# An antibody Fv against a helix-turn-helix protein

The target, a DNA-binding helix-turn-helix protein from Eubacteriales: MGVKNRLKEIRMREFMKNSSEFANFIGISLSTYSQIESNKQQGNIETILKISTALNRKVEDIWYLED

The starting antibody Fv: VH: EVQLEESGGGLVTPGGSLRLSCAASGYTIKGSFLSWVRQTPEKRLEWVAFINYDGSKQSYPDTVKGRFTISRDDAKNTLYLQMSSLQSEDTAMYYCTREYEFSFDYWGRGTTLTVSS VL: QAVVTQESALTTSPGETVTLTCRSSTGAVTDGNQANWVQEKPDHLFTGLIGATNNRLAGVPVRFSGSLIGGKAALTITGAQTEDEAIYFCALLFNAKWVFGGGTKLTVL

Structure prediction before any mutation:
Amino acid sequence: MGVKNRLKEIRMREFMKNSSEFANFIGISLSTYSQIESNKQQGNIETILKISTALNRKVEDIWYLED
Amino acid sequence: EVQLEESGGGLVTPGGSLRLSCAASGYTIKGSFLSWVRQTPEKRLEWVAFINYDGSKQSYPDTVKGRFTISRDDAKNTLYLQMSSLQSEDTAMYYCTREYEFSFDYWGRGTTLTVSS
Amino acid sequence: QAVVTQESALTTSPGETVTLTCRSSTGAVTDGNQANWVQEKPDHLFTGLIGATNNRLAGVPVRFSGSLIGGKAALTITGAQTEDEAIYFCALLFNAKWVFGGGTKLTVL
């Protein structure tokens, strides 16, 4: 059971931003954002909440468990 | 087994309106990105509507913008396409499909819309 | 408005490698275009193959692969089989809008 996210889909299908623009919009570094989007790291709870707040979306609407 | 079943197609005169439905079974559409894609009589595929995972955002190509409205009812596990001001060029087989990680992975069998006088 | 172009028809033989291409009128195809490949068989049976340029969907045979080659999206079938005879559509994403190519009829003789 692993964590997945829909950040890339939200970024591209809803906001129409590249990774740099989206990281800037959220208020985190591009390096951190890119690692989280690509699921190479999960981010700590503070970072997860920053993303959730910036997107005005619940954490569970962005991240989910998949077997 | 995942199935998408479109319904509501038929014959409509120009300027008319029609609503298509897509009932899902074998999976829950809540949380999915969903689209409608049509195949014209000339066998071309055209994407015609997108709705995001909670229904807060939709997008359309210019050819149908203002005439088509995509919506979802997650409680009924159903996707809709409301079409108005229909023209002959809207004649096509209409498919609902799931967008998953930028793939069209689930497809229905389609429902036919014919716009003719 | 972007136009997406594919070969109208290609012929191959069982066991051969064939590559289908997908070109954009706006310039080179990049990963940002999220190239998508879909197979159509009779009667109107659509099956997703590839998304996000090179992501093979579950259940799709490993002989199908996606890539970017020479500024085009490409679908490569390594060791084509007779059941691969079908029409193959690509789609490219431009500003949250999908544009489909005209489809390539692949014949396997």

The site lies mainly along a target helix bearing Lys8, Glu9, Ile10, Met12, Arg13 and Glu14. Around it are the target's Lys4 in a strand, Arg6, Met16 and Arg57 in loops, and Asp61 in another helical stretch. Residues are numbered sequentially along each chain, without an antibody numbering scheme.

Every structure and outcome here is a computer prediction, and none is a measurement of binding. Each variant is built from, and compared with, the best design so far, called the working design.

## The aromatic residues of CDR-H2 and CDR-H3

What happens when heavy-chain Y53F removes a hydroxyl from CDR-H2? The modelled interface improves, and this variant becomes the working design. Tyr53 lies against target Arg6, Arg57 and Asp61 and hydrogen-bonds to Arg57. Phenylalanine keeps the ring contacts without that bond, while heavy-chain Asp54 and Ser56 engage the arginine through a salt bridge and a hydrogen bond. Light-chain Gln34 also gains a bond to target Lys8. These gains may outweigh the lost bond and a few lost heavy-chain contacts with target Glu9, Arg13 and Glu14.

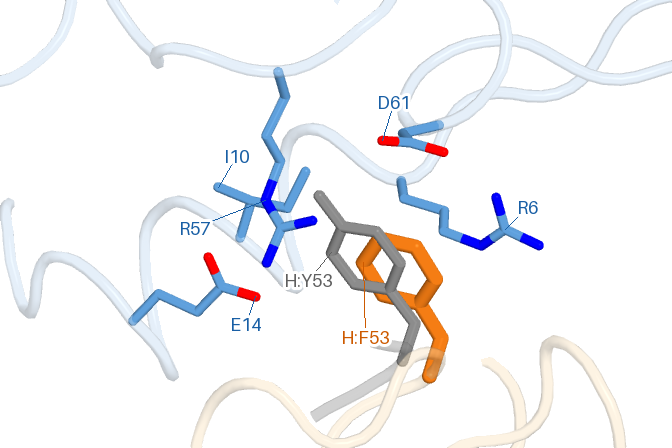
Heavy-chain Y53F near target Arg6, Arg57 and Asp61, with the old side chain in gray, the new one in orange and target residues in blue. These views use one predicted model apiece and draw its polar contacts as dashes; some don't hold up in repeat predictions, and the text doesn't count them.

How does the design respond to heavy-chain F102G, in CDR-H3? It is far inferior by the score, so the mutation is dropped. Phe102 rests across target Lys8, Glu9, Met12 and Arg13, whereas glycine only grazes Glu9. Heavy-chain Glu101 recovers a backbone hydrogen bond to target Glu9, but that seems poor compensation for leaving so much of the helix uncovered.

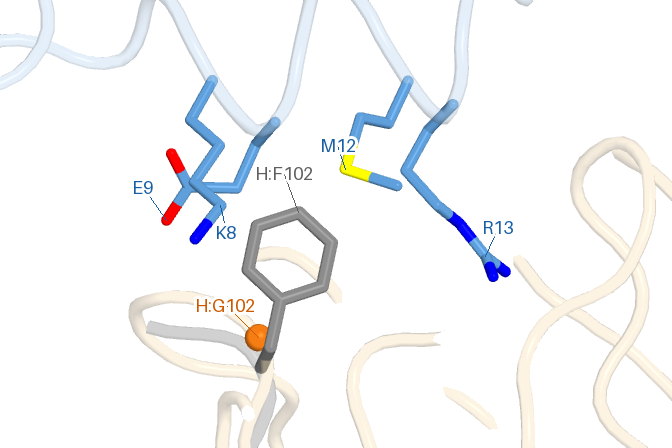
Heavy-chain F102G beside target Lys8, Glu9, Met12 and Arg13.

And with leucine at that position, heavy-chain F102L? The predicted effect is positive, and Leu102 joins the working design. It covers target Lys8, Met12 and Arg13, giving up only the ring's contact with Glu9. The Glu101 backbone bond returns here too, heavy-chain Asn52 settles against target Glu14, and light-chain Leu93 reaches target Met12. Lysine and arginine have long hydrocarbon stems, so this charged helix offers a nonpolar surface. Leucine plausibly covers it while leaving its neighbors more room.

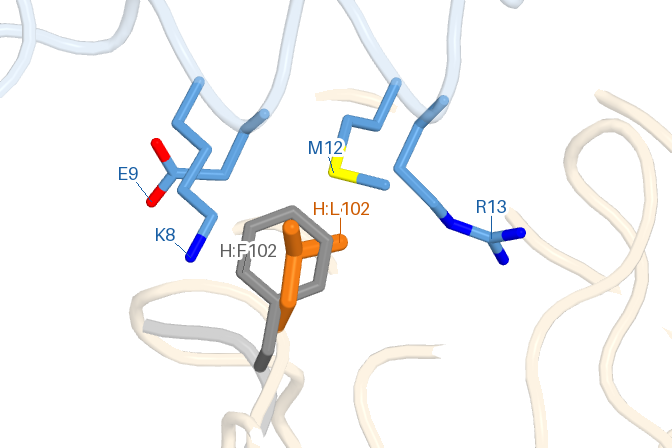
Heavy-chain F102L with target Lys8, Glu9, Met12 and Arg13.

What comes of combining heavy-chain F53Y, D54N, K57Y and Y100H? The variant is superior by the score, and all four mutations are carried forward. The restored Tyr53 bonds to target Arg57 again and lies against Arg6, Ile10 and Asp61. Asn54 gives up the salt bridge to target Arg57, which also loses its bond from heavy-chain Ser56, but a negative charge no longer sits beside target Asp61. Tyr57 replaces lysine against target Glu14.

In CDR-H3, His100 loses the tyrosine's hydrogen bonds to target Lys4 and Glu66 and only brushes Glu9, while Leu102 gains contact with Glu9. No single mutation can take the credit, though the return of Tyr53 suggests that the value of its hydroxyl depends on its neighbors.

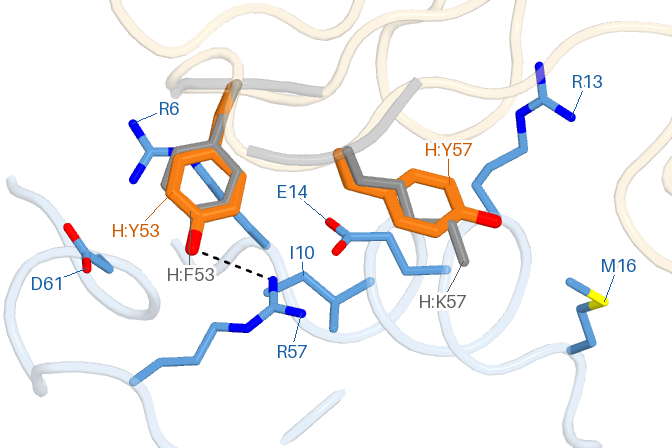
Heavy-chain F53Y and K57Y among target Arg6, Ile10, Glu14, Arg57 and Asp61.

## Around target Met12 and Arg13

What does heavy-chain F50Q do at the base of CDR-H2? The modelled interface deteriorates, and Phe50 stays. Glutamine keeps the contact with target Arg13 and adds a hydrogen bond. Heavy-chain Glu99 also gains packing with that arginine, although heavy-chain Phe33 loses target Arg6. An aromatic face is a good partner for arginine's flat, charged end, and a flexible amide may be a poor substitute even with an extra bond.

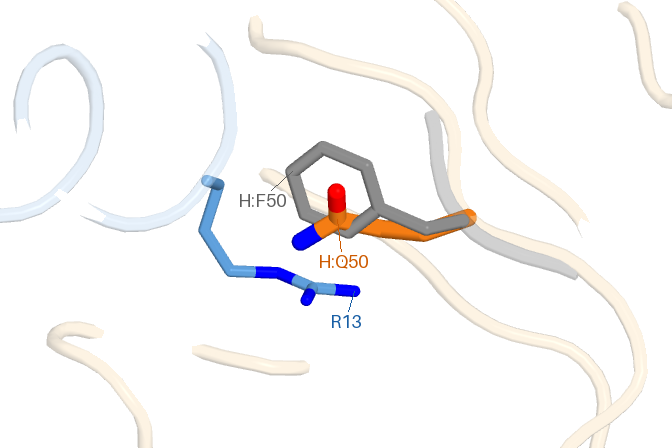
Heavy-chain F50Q next to target Arg13.

Does heavy-chain S35A, in CDR-H1, make a difference? The score is essentially unchanged, and the working design keeps serine. Ser35 has only a glancing contact with target Arg13, and alanine has no consistent contact, so the hydroxyl appears to contribute little.

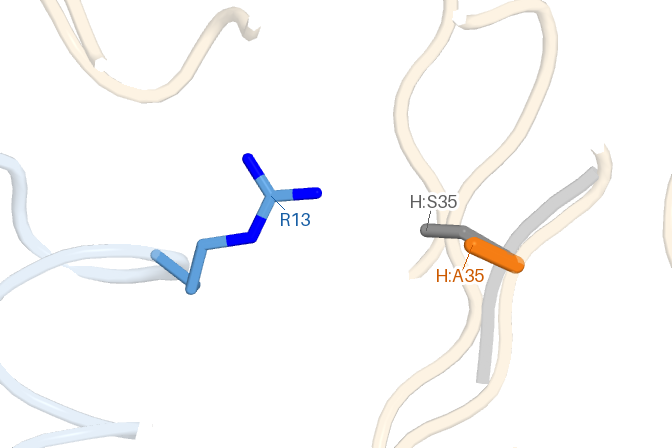
Heavy-chain S35A near target Arg13.

What follows from light-chain Q34F, in CDR-L1? The predicted effect is negative, and the mutation is set aside. Gln34 both hydrogen-bonds to target Lys8 and lies against Met12. Phenylalanine touches both but cannot make the bond, and heavy-chain Leu102 loses contact with target Glu9. The amide probably suits this spot because it can serve a charged neighbor and a nonpolar one together.

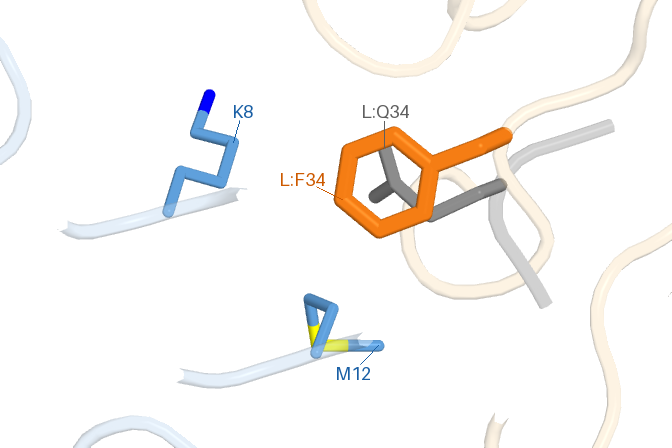
Light-chain Q34F beside target Lys8 and Met12.

How about adding a hydroxyl in CDR-L3, with light-chain A96S? The modelled interface holds level, so Ala96 remains. Serine preserves alanine's backbone bond to target Arg13 and its packing with Arg13 and Met16. It adds bonds to the arginine's side chain and backbone, and heavy-chain Tyr57 also bonds to that backbone. New hydrogen bonds need not help, perhaps because they only replace bonds to water.

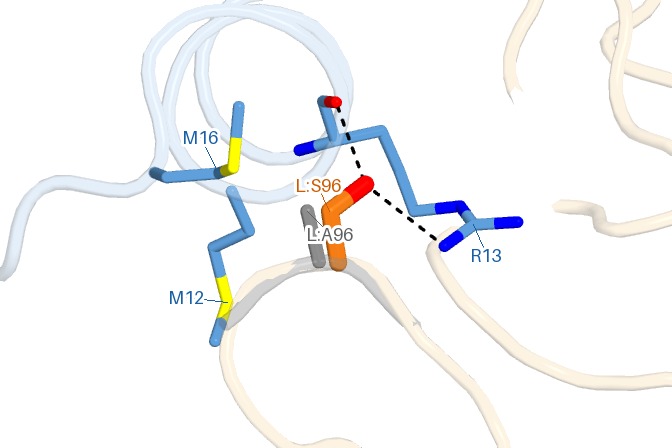
Light-chain A96S with target Met12, Arg13 and Met16.

## The heavy-chain loops and CDR-L3

Where do heavy-chain G31E, F33L, Y53N and L102K lead together? The predicted effect is strongly negative, and none is kept. The model cannot place this variant reliably on the target, so only the old contacts can be described. Gly31 bonds through its backbone to target Arg6, Phe33 lies against Arg6 and Glu9, Tyr53 spans the patch from Arg6 to Asp61, and Leu102 covers the helix. Removing two rings and putting a charge near target Lys8 and Arg13 could all do harm, but their shares cannot be separated.

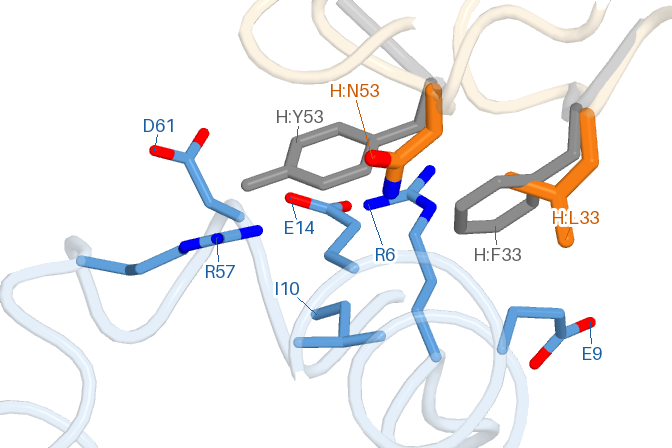
Heavy-chain Y53N and F33L, laid onto the working design's pose, near target Arg6, Glu9, Ile10, Arg57 and Asp61.

What is the effect of heavy-chain T28S, in CDR-H1? It is neutral in the prediction, and Thr28 is retained. Neither residue makes lasting contact with the target, which probably explains why losing a methyl group matters so little.

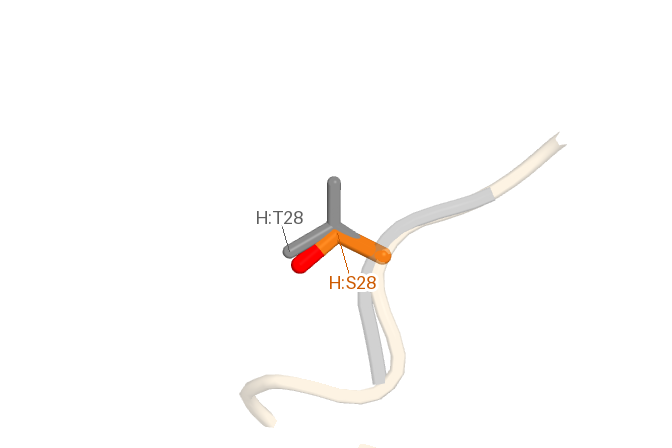
Heavy-chain T28S, with no target residue close enough to be drawn.

What if light-chain L93I moves a branch point in CDR-L3? The variant scores about the same and is not adopted. Leucine touches target Met12 and Arg13, and isoleucine only Arg13, while heavy-chain Tyr57 gains a bond to that arginine's backbone. The Met12 contact may be minor, or the new bond may offset its loss.

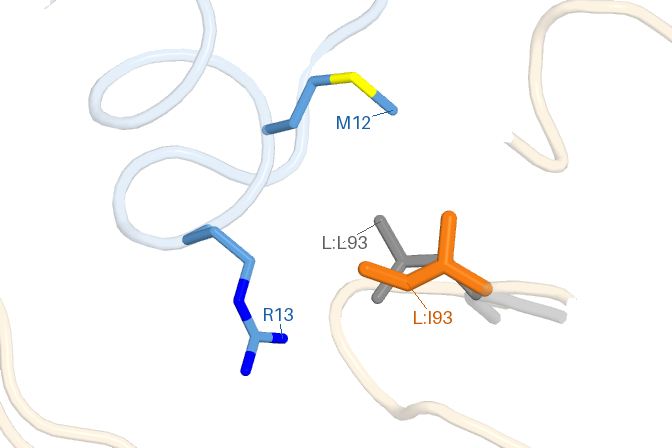
Light-chain L93I against target Met12 and Arg13.

Does light-chain K97R, further along that loop, alter anything? The predicted effect is negligible, leaving Lys97 in place. Both side chains are positive and both only skim target Arg13, so the target presumably sees little difference.

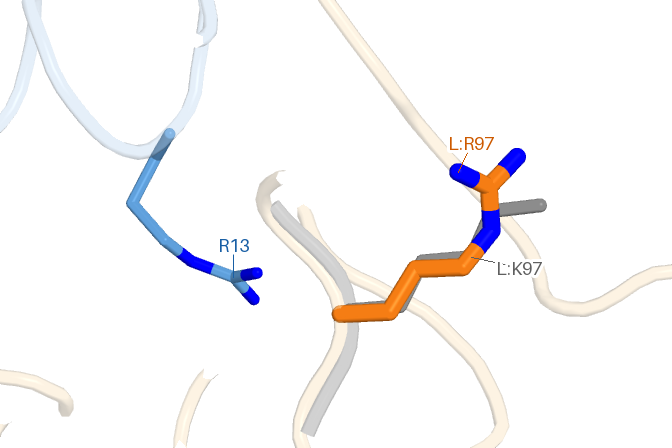
Light-chain K97R near target Arg13.

## CDR-H2 and the other loops along the helix

What does heavy-chain N52R bring to the contact with target Glu14? The modelled interface deteriorates sharply, and the working design keeps Asn52. Asparagine hydrogen-bonds to the glutamate and fits closely against it. Arginine forms a salt bridge instead, but loses that packing and brings its charge close to target Arg57. Repulsion and extra length probably cost more than the bridge returns.

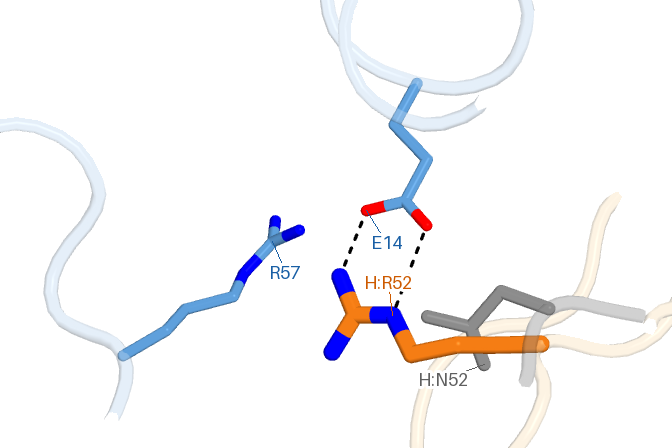
Heavy-chain N52R with target Glu14 and Arg57.

How do heavy-chain N54D, Y57K and E101D fare together with light-chain A96G? This variant is inferior by the score and is discarded. Asp54 puts a negative charge back beside target Asp61, while Lys57, like the tyrosine, lies against target Glu14. Asp101 keeps the backbone bond to target Glu9 but draws its own acidic group close to it. Gly96 keeps the backbone bond to target Arg13 but loses the packing with Arg13 and Met16. Either the like charges or the missing methyl could be responsible.

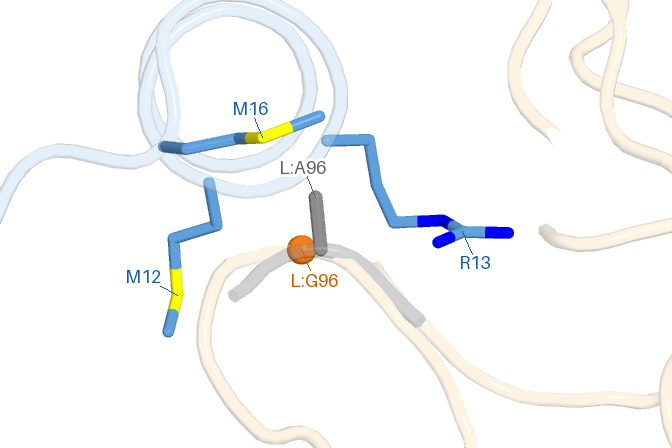
Light-chain A96G beside target Met12, Arg13 and Met16.

What happens with heavy-chain Y53R? The score falls steeply, so Tyr53 stays. Of the tyrosine's partners, target Arg6, Ile10, Arg57 and Asp61, arginine retains only Arg6, which shares its charge. Heavy-chain Gly31 and Phe33 both lose hold of that target arginine, with Phe33 picking up Arg13 instead. Since tyrosine and phenylalanine have each served here, the patch seems to favor an uncharged ring.

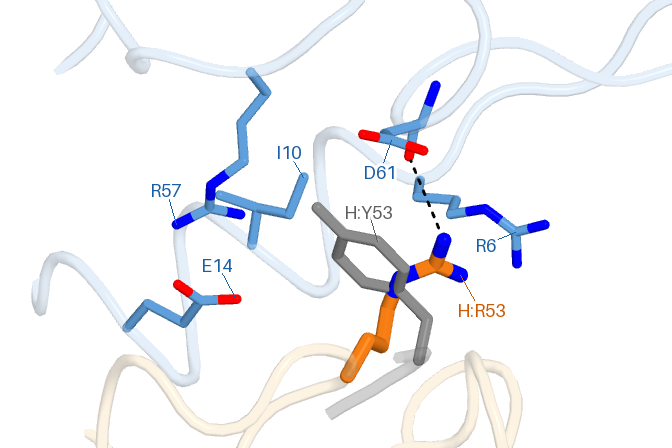
Heavy-chain Y53R among target Arg6, Ile10, Arg57 and Asp61.

And a ring in CDR-L3, through light-chain L93F? The modelled interface neither improves nor deteriorates appreciably, and Leu93 stays. Phenylalanine touches target Met12 and Arg13 just as leucine does. Heavy-chain Leu102 and light-chain Ala96 lose their packing with target Arg13, while heavy-chain Tyr57 gains packing and a hydrogen bond there, and heavy-chain Glu101 gains a backbone bond to target Lys8. The ring seems merely to redistribute contacts.

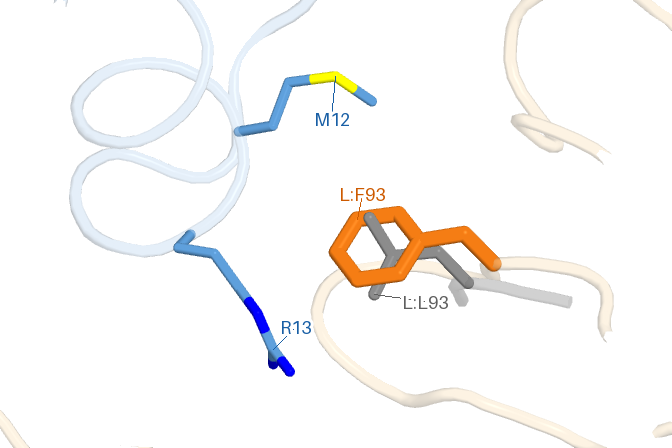
Light-chain L93F next to target Met12 and Arg13.

What results from heavy-chain G31S, F33D, Y57A and L102M together? The predicted effect is negative, and the working design is unchanged. Ser31 keeps the backbone bond to target Arg6, Ala57 still touches target Glu14, and Met102 covers the same residues as leucine. Asp33, however, loses the ring's packing with target Arg6 and only grazes Glu9, and heavy-chain Tyr53 loses target Asp61. F33D is the likeliest cause, although this variant does not isolate it.

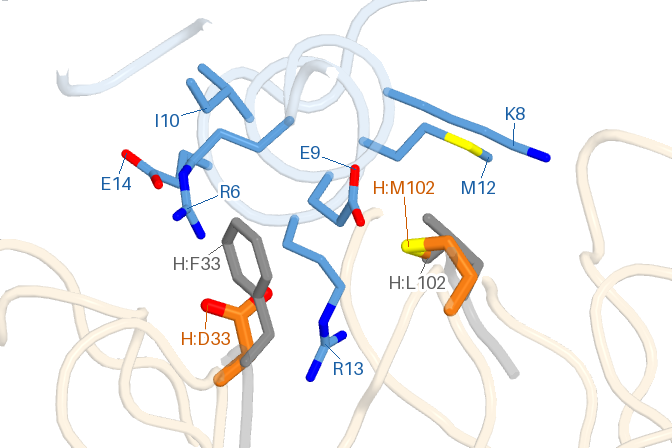
Heavy-chain L102M and F33D near target Arg6, Lys8, Glu9, Met12 and Arg13.

## The whole interface

The best design overall differs from the start by heavy-chain D54N, K57Y, Y100H and F102L. It is far superior to the start by the score, and its interface is predicted with confidence.

Its sequence is: VH: EVQLEESGGGLVTPGGSLRLSCAASGYTIKGSFLSWVRQTPEKRLEWVAFINYNGSYQSYPDTVKGRFTISRDDAKNTLYLQMSSLQSEDTAMYYCTREHELSFDYWGRGTTLTVSS VL: QAVVTQESALTTSPGETVTLTCRSSTGAVTDGNQANWVQEKPDHLFTGLIGATNNRLAGVPVRFSGSLIGGKAALTITGAQTEDEAIYFCALLFNAKWVFGGGTKLTVL

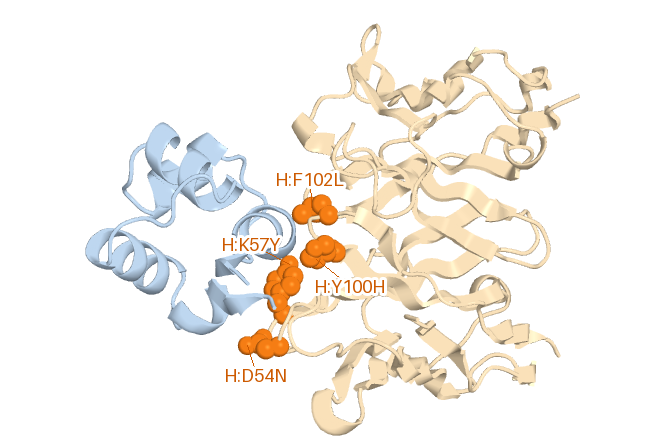
The whole final complex, with the target in pale blue, the binder in pale orange and the side chains that differ from the start as orange spheres.

The predictions favor nonpolar cover for this highly charged site. At heavy-chain position 102 they prefer leucine, lying across target Lys8, Glu9, Met12 and Arg13. They favor rings at heavy-chain 53, over the patch around target Arg6 and Arg57, and at heavy-chain 50, against target Arg13. Heavy-chain Phe33 probably belongs with them, though it was changed only alongside other mutations.

Neutral amides are favored at heavy-chain 52, facing target Glu14, and light-chain 34, facing target Lys8 and Met12. The modelled interface also includes a salt bridge from heavy-chain Glu99 to target Arg13, packing from heavy-chain Tyr57 to target Glu14, and backbone bonds from heavy-chain Gly31 and Glu101 and light-chain Ala96. Light-chain 93 accepts several hydrophobic side chains, and light-chain 96 takes alanine or serine.

The predictions disfavor stripping the side chain from heavy-chain 102, trading the ring at heavy-chain 50 for a hydrogen bond, and putting arginine at heavy-chain 52 or 53, near the target's own arginines. Less certainly, they disfavor acids close to target Glu9 and Asp61. Opposite charges lie close together on this target, so a charged side chain that attracts one residue can easily repel the next.